Researcher: A helical tyrosine, with arginines nearby, marks this site on an OmpR family DNA-binding response regulator from Actinomycetes.

The target is: MRALLRRHDDGPPTLDLGERWLDVAGRRVVGGAEGPVELSGRECQLLHLFASHPRHVLTRDELRRRVFEDADSPGAVDTYVYYLRRKLGRGVVRTVRGLGYQMGSA

The starting antibody Fv is: VH: QVQLVETGGGLVQPGGSLRLSCEASEITFSDYWMTWVRQAPGKGLEWVSLIPPSGNSYLSDSLKGRFTVSRDNSKNTMNLEMNSLRAGDTAVYYCARVEIEDDYYIDVWGQGTTVTVSS VL: AIQLTQSPSSLSASVGDRVTITCQATHDTGYEVNWYQQKPGKAPKLLIYDTDRLHTGVPSRFSGSGFGTTFTFTISSLQPEDIATYFCHQIDPDPSIFGPGTKVEIK

Modelled complex:
């Protein structure tokens, strides 16, 4: 019972990425051999969306509307997918040719 | 027609420094990712750096600490600062434009500028 | 990190021959392989992106195929102007990685 109080509030403090976990509040990926990987706010928001819908293919338009609604830059979705892949490895997000992106394994 | 022009190449002694510049013509430079790619005489292509519109650059691991890439979107320029140059840095240096919207590819290349490191 | 190899490293063929170059990646790349042509003394030029998509103005004798770790570049009927070195290319997430190149000559 006392252990459950740390996780009582609004759901899990971490999301399973496969081999690692996303700490949403801390904006970091934890559980890897090289220690925590710090994420920017947008990187964390994007990865959170993928990890919350792991079997869904998210189109570029859906991703833009849900994560980058304020963004002016063209290609913002592809840019932040590249940032995630640089930080977490290519396999963290899968490209679905002609449609968009899907959660991979991290 | 988009053109990329590199300048700043030349002969330099080992341990020396050079600053390469790339000027883009007629485009919305601030919208594009840019890259430096080099080619040693008779060798293949080697990636040097990648710099998004935001300016948060990525450098080849072997060049970190010696090279710095930057861009000035208001002047349509990208720069490569090269320090502690070695014979192995002798190459033609290309600046190039990266398209990322569907997939990553290099669609426009400059003609290159030659850096020669020798005593 | 992803490494790319190409085979053969060089080849000679006659005008009109079919030429095939293979690119191998150490890790699954999906469709994310590009092909560049570099003629002697010139800058590289994009021919094919995303495995099989021809860049604007590229002749239809050039084609690509593959998925995952193995990719093929084909010139259906070699022309004299196709003398060049051909590079496969993988961007992301490690720095942009080029294959070592394949030199194509006319015999």
């Amino acid at each position: 019972m006392r252990a459950l109080l740390r996780r009582h509030d609004d759901g899990p403090p971490t999301l399973d990425l496969g081999e690692r976990w996303l700490d949403v509040a801390g904006r970091r990926v934890v559980g890897g051999a090289e220690g925590p990987v710090e994420l920017s706010g947008r990187e964390c928001q994007l990865l959170h969306l993928f990890a919350s819908h792991p079997r869904h293919v998210l189109t570029r338009d859906e991703l833009r509307r849900r994560v980058f609604e304020d963004a002016d830059s063209p290609g913002a979705v592809d840019t932040y997918v590249y940032y995630l892949r640089r930080k977490l490895g290519r396999g963290v997000v899968r490209t679905v040719r002609g449609l968009g992106y899907q959660m991979g394994s991290a | 027609q988009v053109q990329l022009v590199e300048t700043g190449g030349g002969l330099v002694q080992p341990g020396g420094s050079l600053r390469l510049s790339c000027e883009a013509s007629e485009i919305t430079f601030s919208d594009y990712w840019m890259t430096w790619v080099r080619q040693a005489p008779g060798k293949g292509l080697e990636w040097v750096s990648l710099i998004p519109p935001s300016g948060n650059s990525y450098l080849s691991d072997s060049l970190k600490g010696r090279f710095t890439v930057s861009r000035d979107n208001s002047k349509n320029t990208m720069n490569l600062e090269m320090n502690s140059l070695r014979a192995g840095d002798t190459a033609v240096y290309y600046c190039a434009r990266v398209e990322i919207e569907d997939d990553y590819y290099i669609d426009v290349w400059g003609q290159g500028t030659t850096v020669t490191v020798s005593s | 990190a992803i490494q790319l190899t190409q085979s053969p490293s060089s080849l000679s063929a006659s005008v009109g021959d079919r030429v095939t170059i293979t690119c191998q990646a150490t890790h699954d790349t999906g469709y994310e392989v590009n092909w560049y042509q570099q003629k002697p003394g010139k800058a590289p030029k994009l021919l094919i992106y995303d495995t099989d998509r021809l860049h604007t103005g590229v002749p239809s004798r050039f084609s690509g195929s593959g998925f995952g770790t193995t990719f093929t570049f084909t010139i259906s009927s070699l022309q004299p102007e196709d003398i060049a070195t051909y590079f496969c290319h993988q961007i992301d997430p490690d720095p942009s990685i080029f294959g070592p190149g394949t030199k194509v000559e006319i015999k």

Modeller: All structures and outcomes here are computed, and no experiment supports them. Numbering is sequential along each chain. Antibody residues are called heavy or light, and all others are the target's. That tyrosine is Y82, initially surrounded by heavy W33, L50, Y58 and Y104 and light D92.

Researcher: The first step is light D52→E and P93→E. The aspartate pairs with R97, and the proline rests against R85, R86 and R90.

Modeller: This is a poorer predicted binder, with no reliable placement. Losing proline's rigidity may outweigh adding an acid near arginines, though either substitution could be responsible.

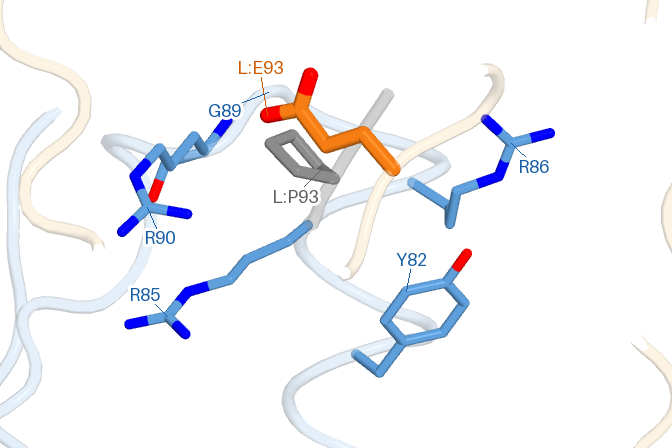
Light P93→E, overlaid on the earlier pose near R85, R86 and R90, with old side chains gray, new ones orange and target residues blue. In every panel, a dashed line is a polar contact in that particular model; a bond that most other predictions lack is treated as absent in the text.

Researcher: What about light Y31→F, in CDR-L1 against R97?

Modeller: It gives a poorer predicted binder whose docking is uncertain. Only a hydroxyl is removed, so that group may help in these polar surroundings, although the starting contacts don't show how.

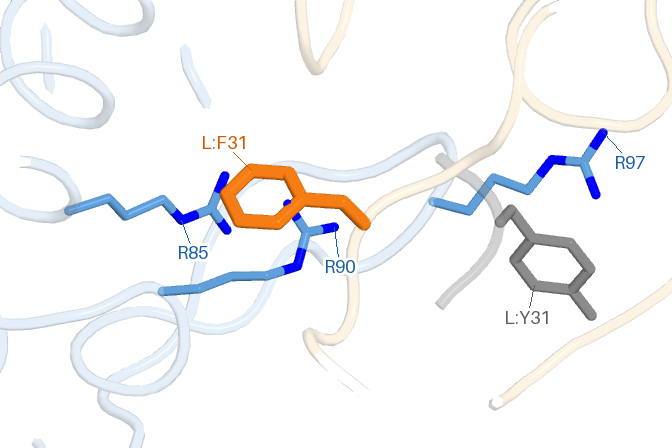
Light Y31→F, overlaid on the earlier pose near R85, R90 and R97.

Researcher: Light E32 forms salt bridges with R85 and R90 and hydrogen-bonds to T95. And light E32→P?

Modeller: Predicted binding is about level, so the baseline stays. Proline only grazes R90, but the pose shifts and heavy D103 pairs with that arginine, perhaps compensating.

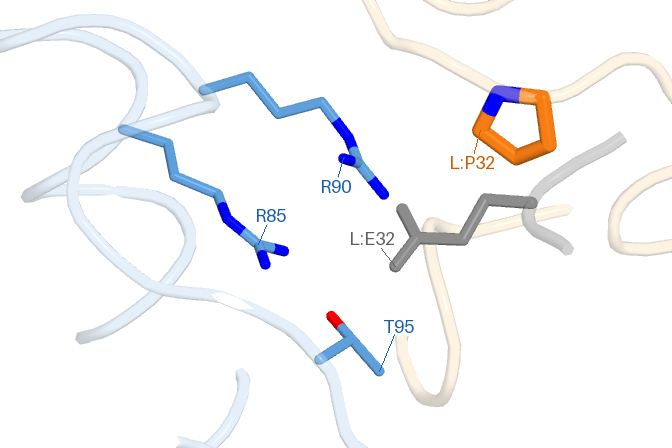
Light E32→P beside R85, R90 and T95.

Researcher: Next come heavy Y104→G and light D50→T, D92→N and P95→I. The tyrosine contacts D78 and Y82, the aspartates pair with R97 and R85 respectively, and the proline brushes R86.

Modeller: Together they make a poorer predicted binder, without a trustworthy pose. Removing both a ring and negative charge probably costs too much support.

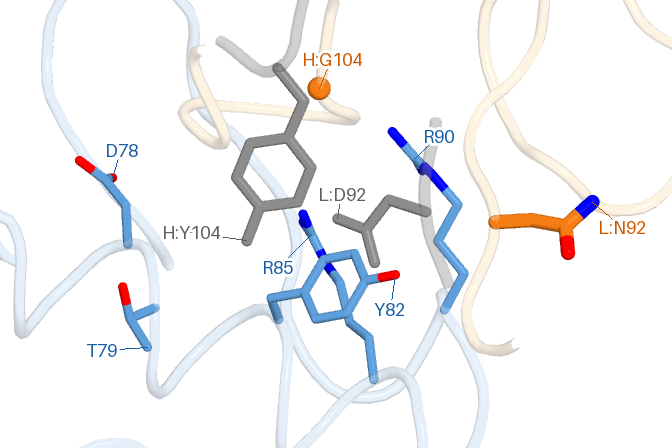
Heavy Y104→G and light D92→N near D78, Y82, R85 and R90.

Researcher: In CDR-H2, heavy S54 grazes Y83, while heavy Y58 lies against Y82 and R86. What do S54→D and Y58→F do?

Modeller: They yield a better predicted binder, which becomes the baseline. Heavy D54 hydrogen-bonds to Y83, and heavy F58 and P52 now pack against it, though heavy W33 lets go. Enclosing that tyrosine probably helps, but the credit belongs to the pair.

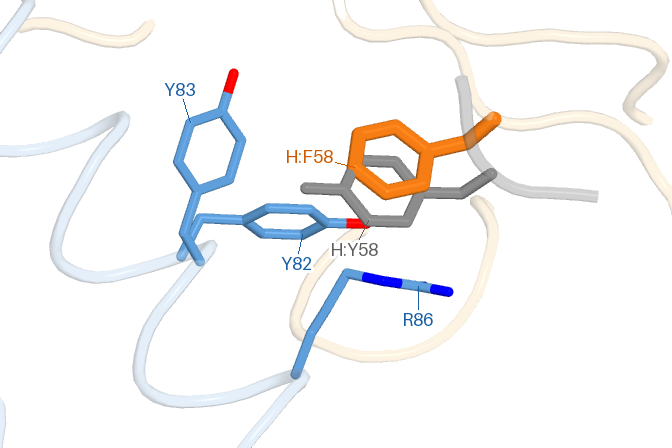
Heavy Y58→F beside Y82, Y83 and R86.

Researcher: Suppose heavy F58→Y, at the ring touching Y82, Y83 and R86, accompanies light T51→N, at the fringe of R97.

Modeller: The result is a poorer predicted binder. Heavy Y58 keeps only R86, and light N51 has no lasting contact. Reduced aromatic packing is a plausible cause, though the substitutions aren't separated.

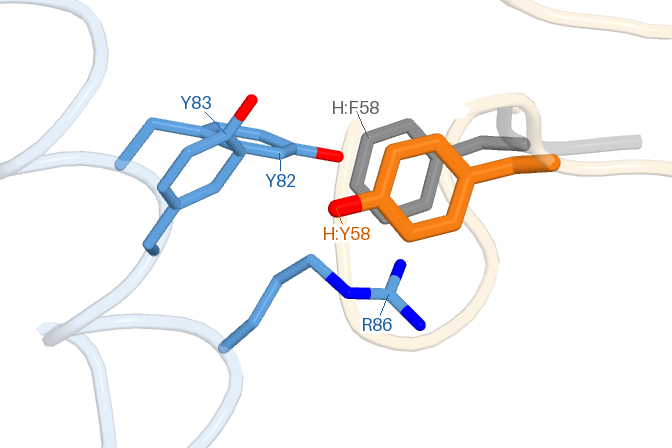
Heavy F58→Y with Y82, Y83 and R86.

Researcher: Heavy E101 and D102 in CDR-H3 both make backbone hydrogen bonds with R60. How do E101→W and D102→I fare?

Modeller: That variant is a poorer predicted binder. Both new residues merely pack on R60, and heavy Y104 loses D78. Bulky hydrophobic groups may disturb this loop's polar contacts.

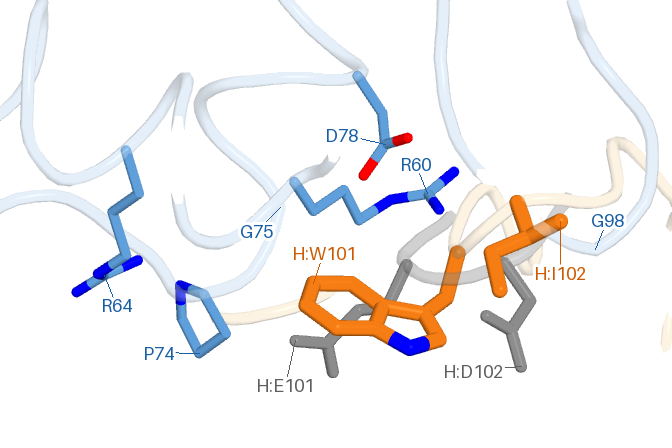
Heavy D102→I and E101→W near R60, P74, D78 and G98.

Researcher: Now take heavy D31→P, against P74, and light D92→N, which in this baseline touches Y82 and pairs with R85 and R90.

Modeller: Predicted binding hardly changes, and neither is kept. The packing survives, the salt bridges go, and light I91 gains contact with Y82. That acid seems dispensable here.

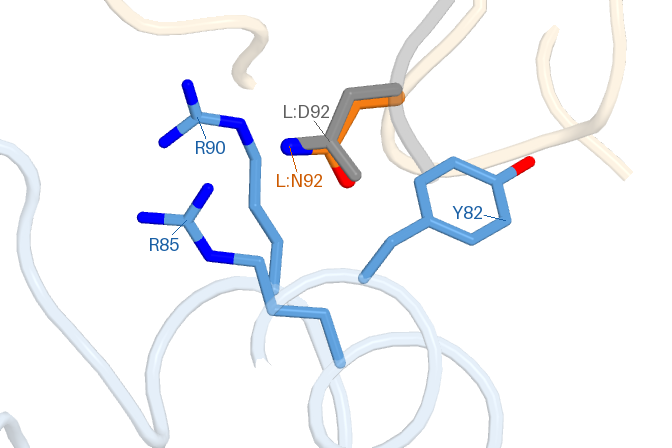
Light D92→N beside Y82, R85 and R90.

Researcher: Heavy S30 has no consistent target contact. What follows from S30→V?

Modeller: It is a comparable predicted binder and isn't adopted. Valine just reaches S73, probably too peripheral to matter. Light D92 loses its salt bridges, again at no evident cost.

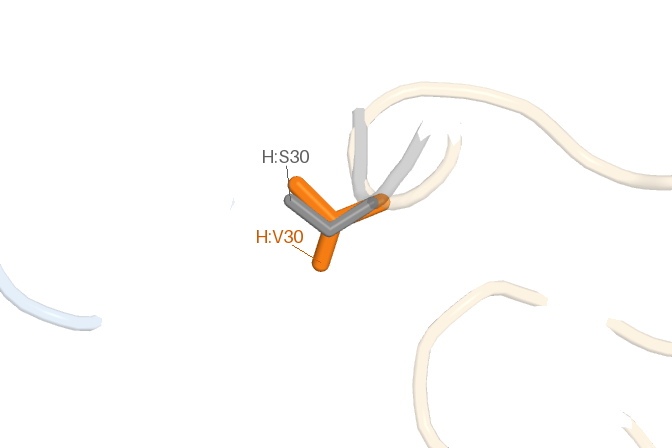
Heavy S30→V, with no target residue near enough to draw.

Researcher: And heavy I100→V, where CDR-H3 meets G75?

Modeller: This makes a better predicted binder and the new baseline. Valine keeps G75 and adds D78, suggesting that the shorter side chain settles more snugly against the helix.

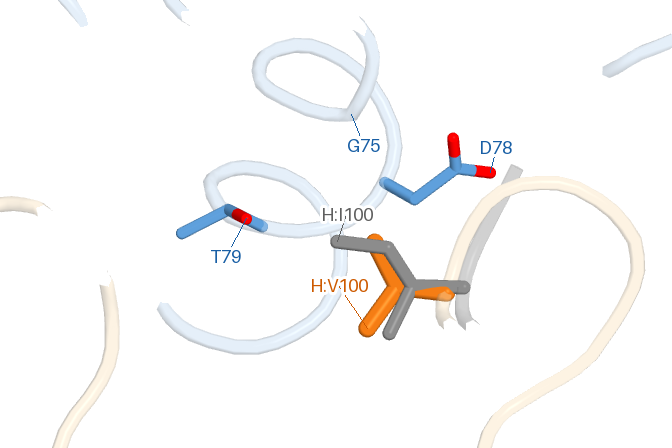
Heavy I100→V beside G75, D78 and T79.

Researcher: Consider heavy N56→K with light E32→S, D94→N and P95→S. Heavy N56 hydrogen-bonds to Y83, light E32 pairs with R90, light D94 skims Y82 and R86, and light P95 packs on R86.

Modeller: A poorer predicted binder emerges, in a shifted pose. Lysine touches Y83 without the hydrogen bond, neither serine holds a contact, and heavy P52 and D54 lose their packing on Y83. Loosening that cluster may contribute.

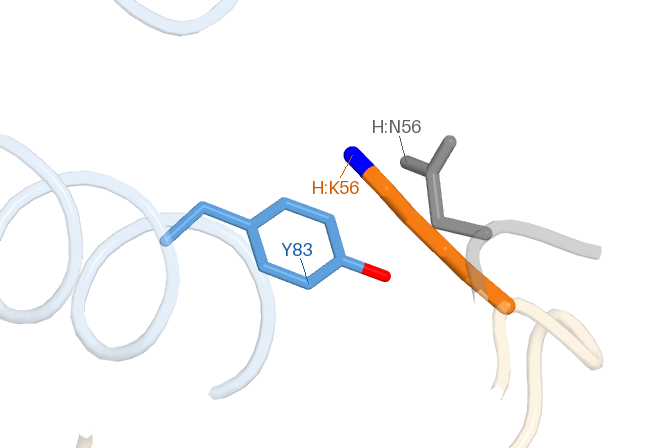
Heavy N56→K beside Y83.

Researcher: What of heavy D31→M, at P74, with heavy D54→I, at the hydrogen bond to Y83?

Modeller: It is a far poorer predicted binder. Methionine scarcely reaches P74, while isoleucine spreads across S73, A76, T79 and Y80, with a backbone bond to Y83. The pose shifts and heavy P52 and N56 stop packing on Y83, so the added contacts may displace more useful ones.

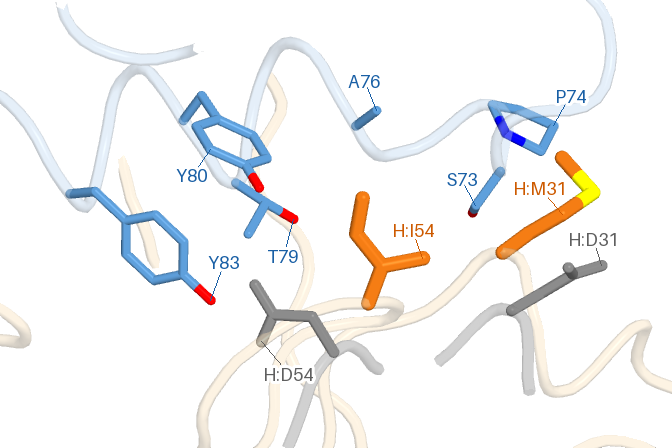
Heavy D54→I and D31→M near S73, P74, T79, Y80 and Y83.

Researcher: Another step combines heavy S30→Y, D31→Q, F58→I and Y104→H. The first two sit by S73 and P74, heavy F58 spans Y82, Y83 and R86, and heavy Y104 holds D78 and Y82.

Modeller: The combination is a poorer predicted binder. Glutamine packs on S73 and P74, but the new tyrosine finds no steady partner, isoleucine misses Y83, and histidine gives up Y82. Thinner coverage of those rings is the likely cost.

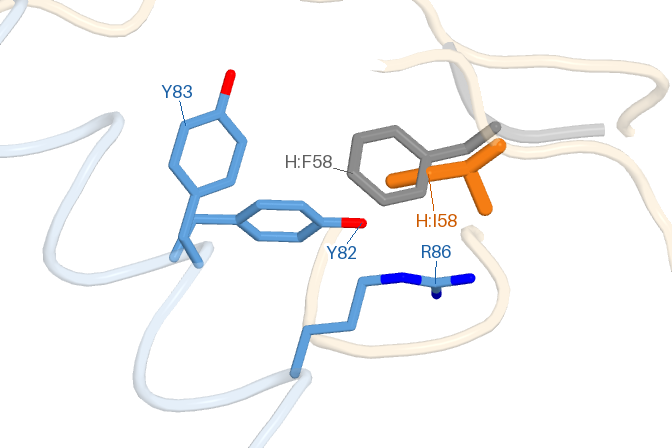
Heavy F58→I with Y82, Y83 and R86.

Researcher: Heavy D54, N56 and F58 all touch Y83, and light R53 sits near the like-charged R97. What happens with heavy D54→S, N56→G and F58→W plus light R53→T?

Modeller: They produce a far poorer predicted binder. The hydrogen bonds to Y83 vanish, and tryptophan keeps Y83 and R86 but misses Y82. Any relief of charge repulsion apparently cannot offset that.

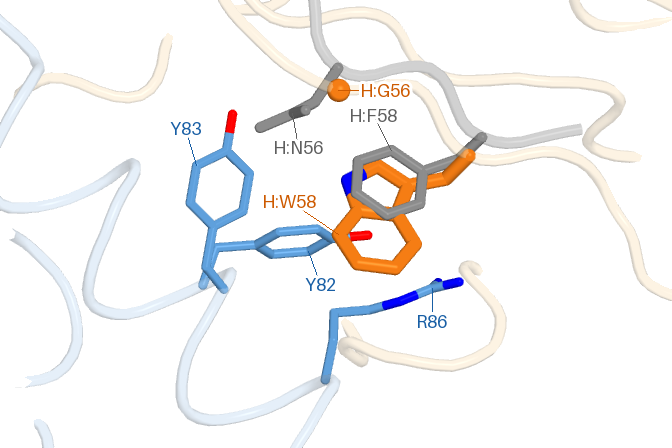
Heavy F58→W and N56→G near Y82, Y83 and R86.

Researcher: Heavy W33 in CDR-H1 hydrogen-bonds to T79 and packs on T79 and Y82. How about W33→R?

Modeller: That alone makes a far poorer predicted binder. Arginine retains Y82 but loses T79, and heavy Y104 and light D92 also come off Y82. A flexible, charged chain probably cannot replace a flat ring here.

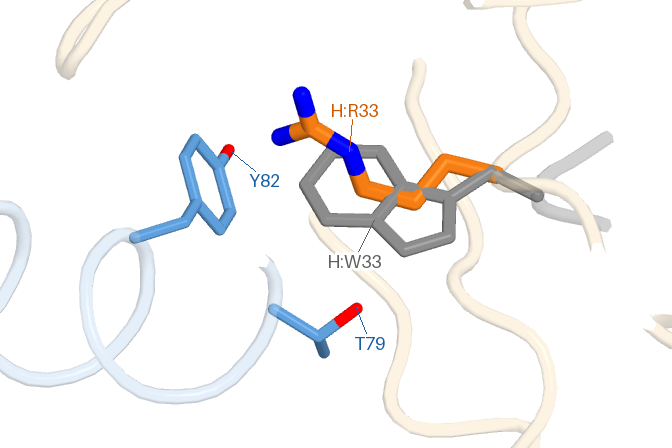
Heavy W33→R beside T79 and Y82.

Researcher: Then take heavy W33→F at that same spot, heavy E101→K at P74, and light V33→P and D52→S. The valine has no steady contact, and the aspartate pairs with R97.

Modeller: This is a better predicted binder, and the whole set enters the baseline. In a shifted pose, phenylalanine packs on T79 and Y82 without the hydrogen bond, while lysine lies against D78 and makes a backbone bond with the target's Y101. Heavy V100 moves onto Y82, and heavy D102 gains T95 and R97. Neither new light residue holds a contact. The reseated CDR-H3 may explain the gain, but no substitution is isolated.

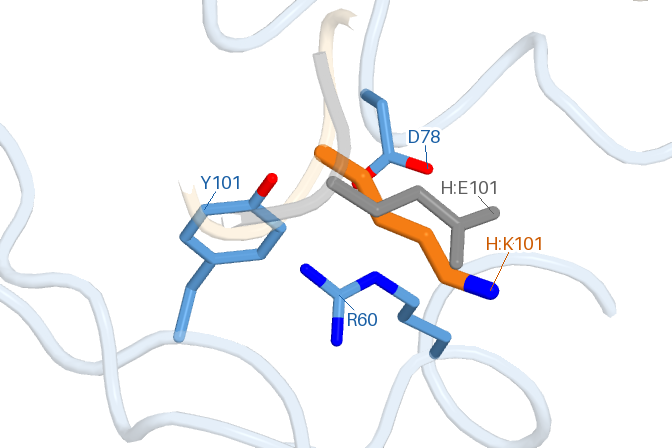
Heavy E101→K near the target's R60, D78 and Y101, with the old binder overlaid on the new pose.

Researcher: What about heavy F58→Y, now at Y83 and R86, with heavy K101→G, at D78 and the target's Y101?

Modeller: The pair gives a far poorer predicted binder. Tyrosine adds Y82, but glycine only skims T95, heavy V100 leaves Y82, and heavy D102 loses its salt bridge with R60. A slackened CDR-H3 is plausible, though the tyrosine may share the blame.

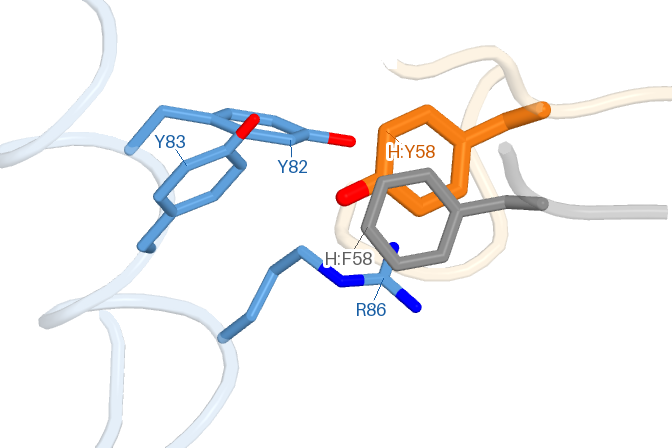
Heavy F58→Y against Y82, Y83 and R86.

Researcher: Which design comes out best?

Modeller: The one carrying heavy W33→F, S54→D, Y58→F, I100→V and E101→K with light V33→P and D52→S. It is a far better predicted binder than the start, with a confidently modelled interface.

Its sequence is: VH: QVQLVETGGGLVQPGGSLRLSCEASEITFSDYFMTWVRQAPGKGLEWVSLIPPDGNSFLSDSLKGRFTVSRDNSKNTMNLEMNSLRAGDTAVYYCARVEVKDDYYIDVWGQGTTVTVSS VL: AIQLTQSPSSLSASVGDRVTITCQATHDTGYEPNWYQQKPGKAPKLLIYDTSRLHTGVPSRFSGSGFGTTFTFTISSLQPEDIATYFCHQIDPDPSIFGPGTKVEIK

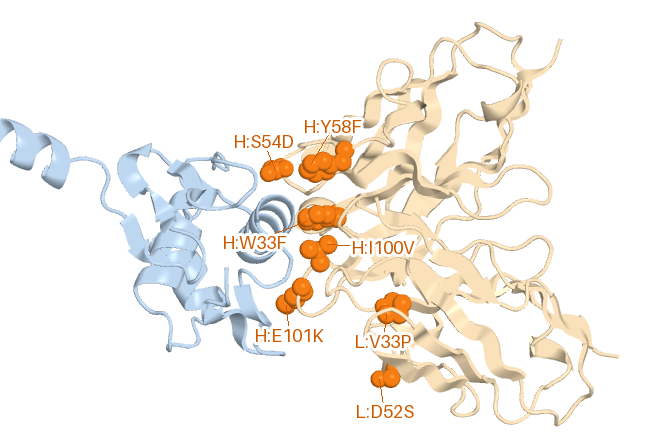
The final complex, with the target pale blue, the binder pale orange and side chains that differ from the start as orange spheres.

Researcher: So what does this target want?

Modeller: The predictions favor covering Y82 with aromatic rings at heavy 33 and 104, supported by heavy L50 and a compact valine at heavy 100. Y83 suits short hydrogen-bonding side chains at heavy 54 and 56, with phenylalanine at heavy 58 bridging to R86. They also favor lysine at heavy 101 beside D78, and acids at heavy 102, heavy 103 and light 50 facing R60 and R97, although several of these preferences rest on combined substitutions or retained contacts. Light Y31 is best kept, while the acids at light 32 and 92 seem more negotiable. The predictions argue against arginine at heavy 33, stripping the polar contacts around Y83, and putting glycine or bulky hydrophobic residues at heavy 101.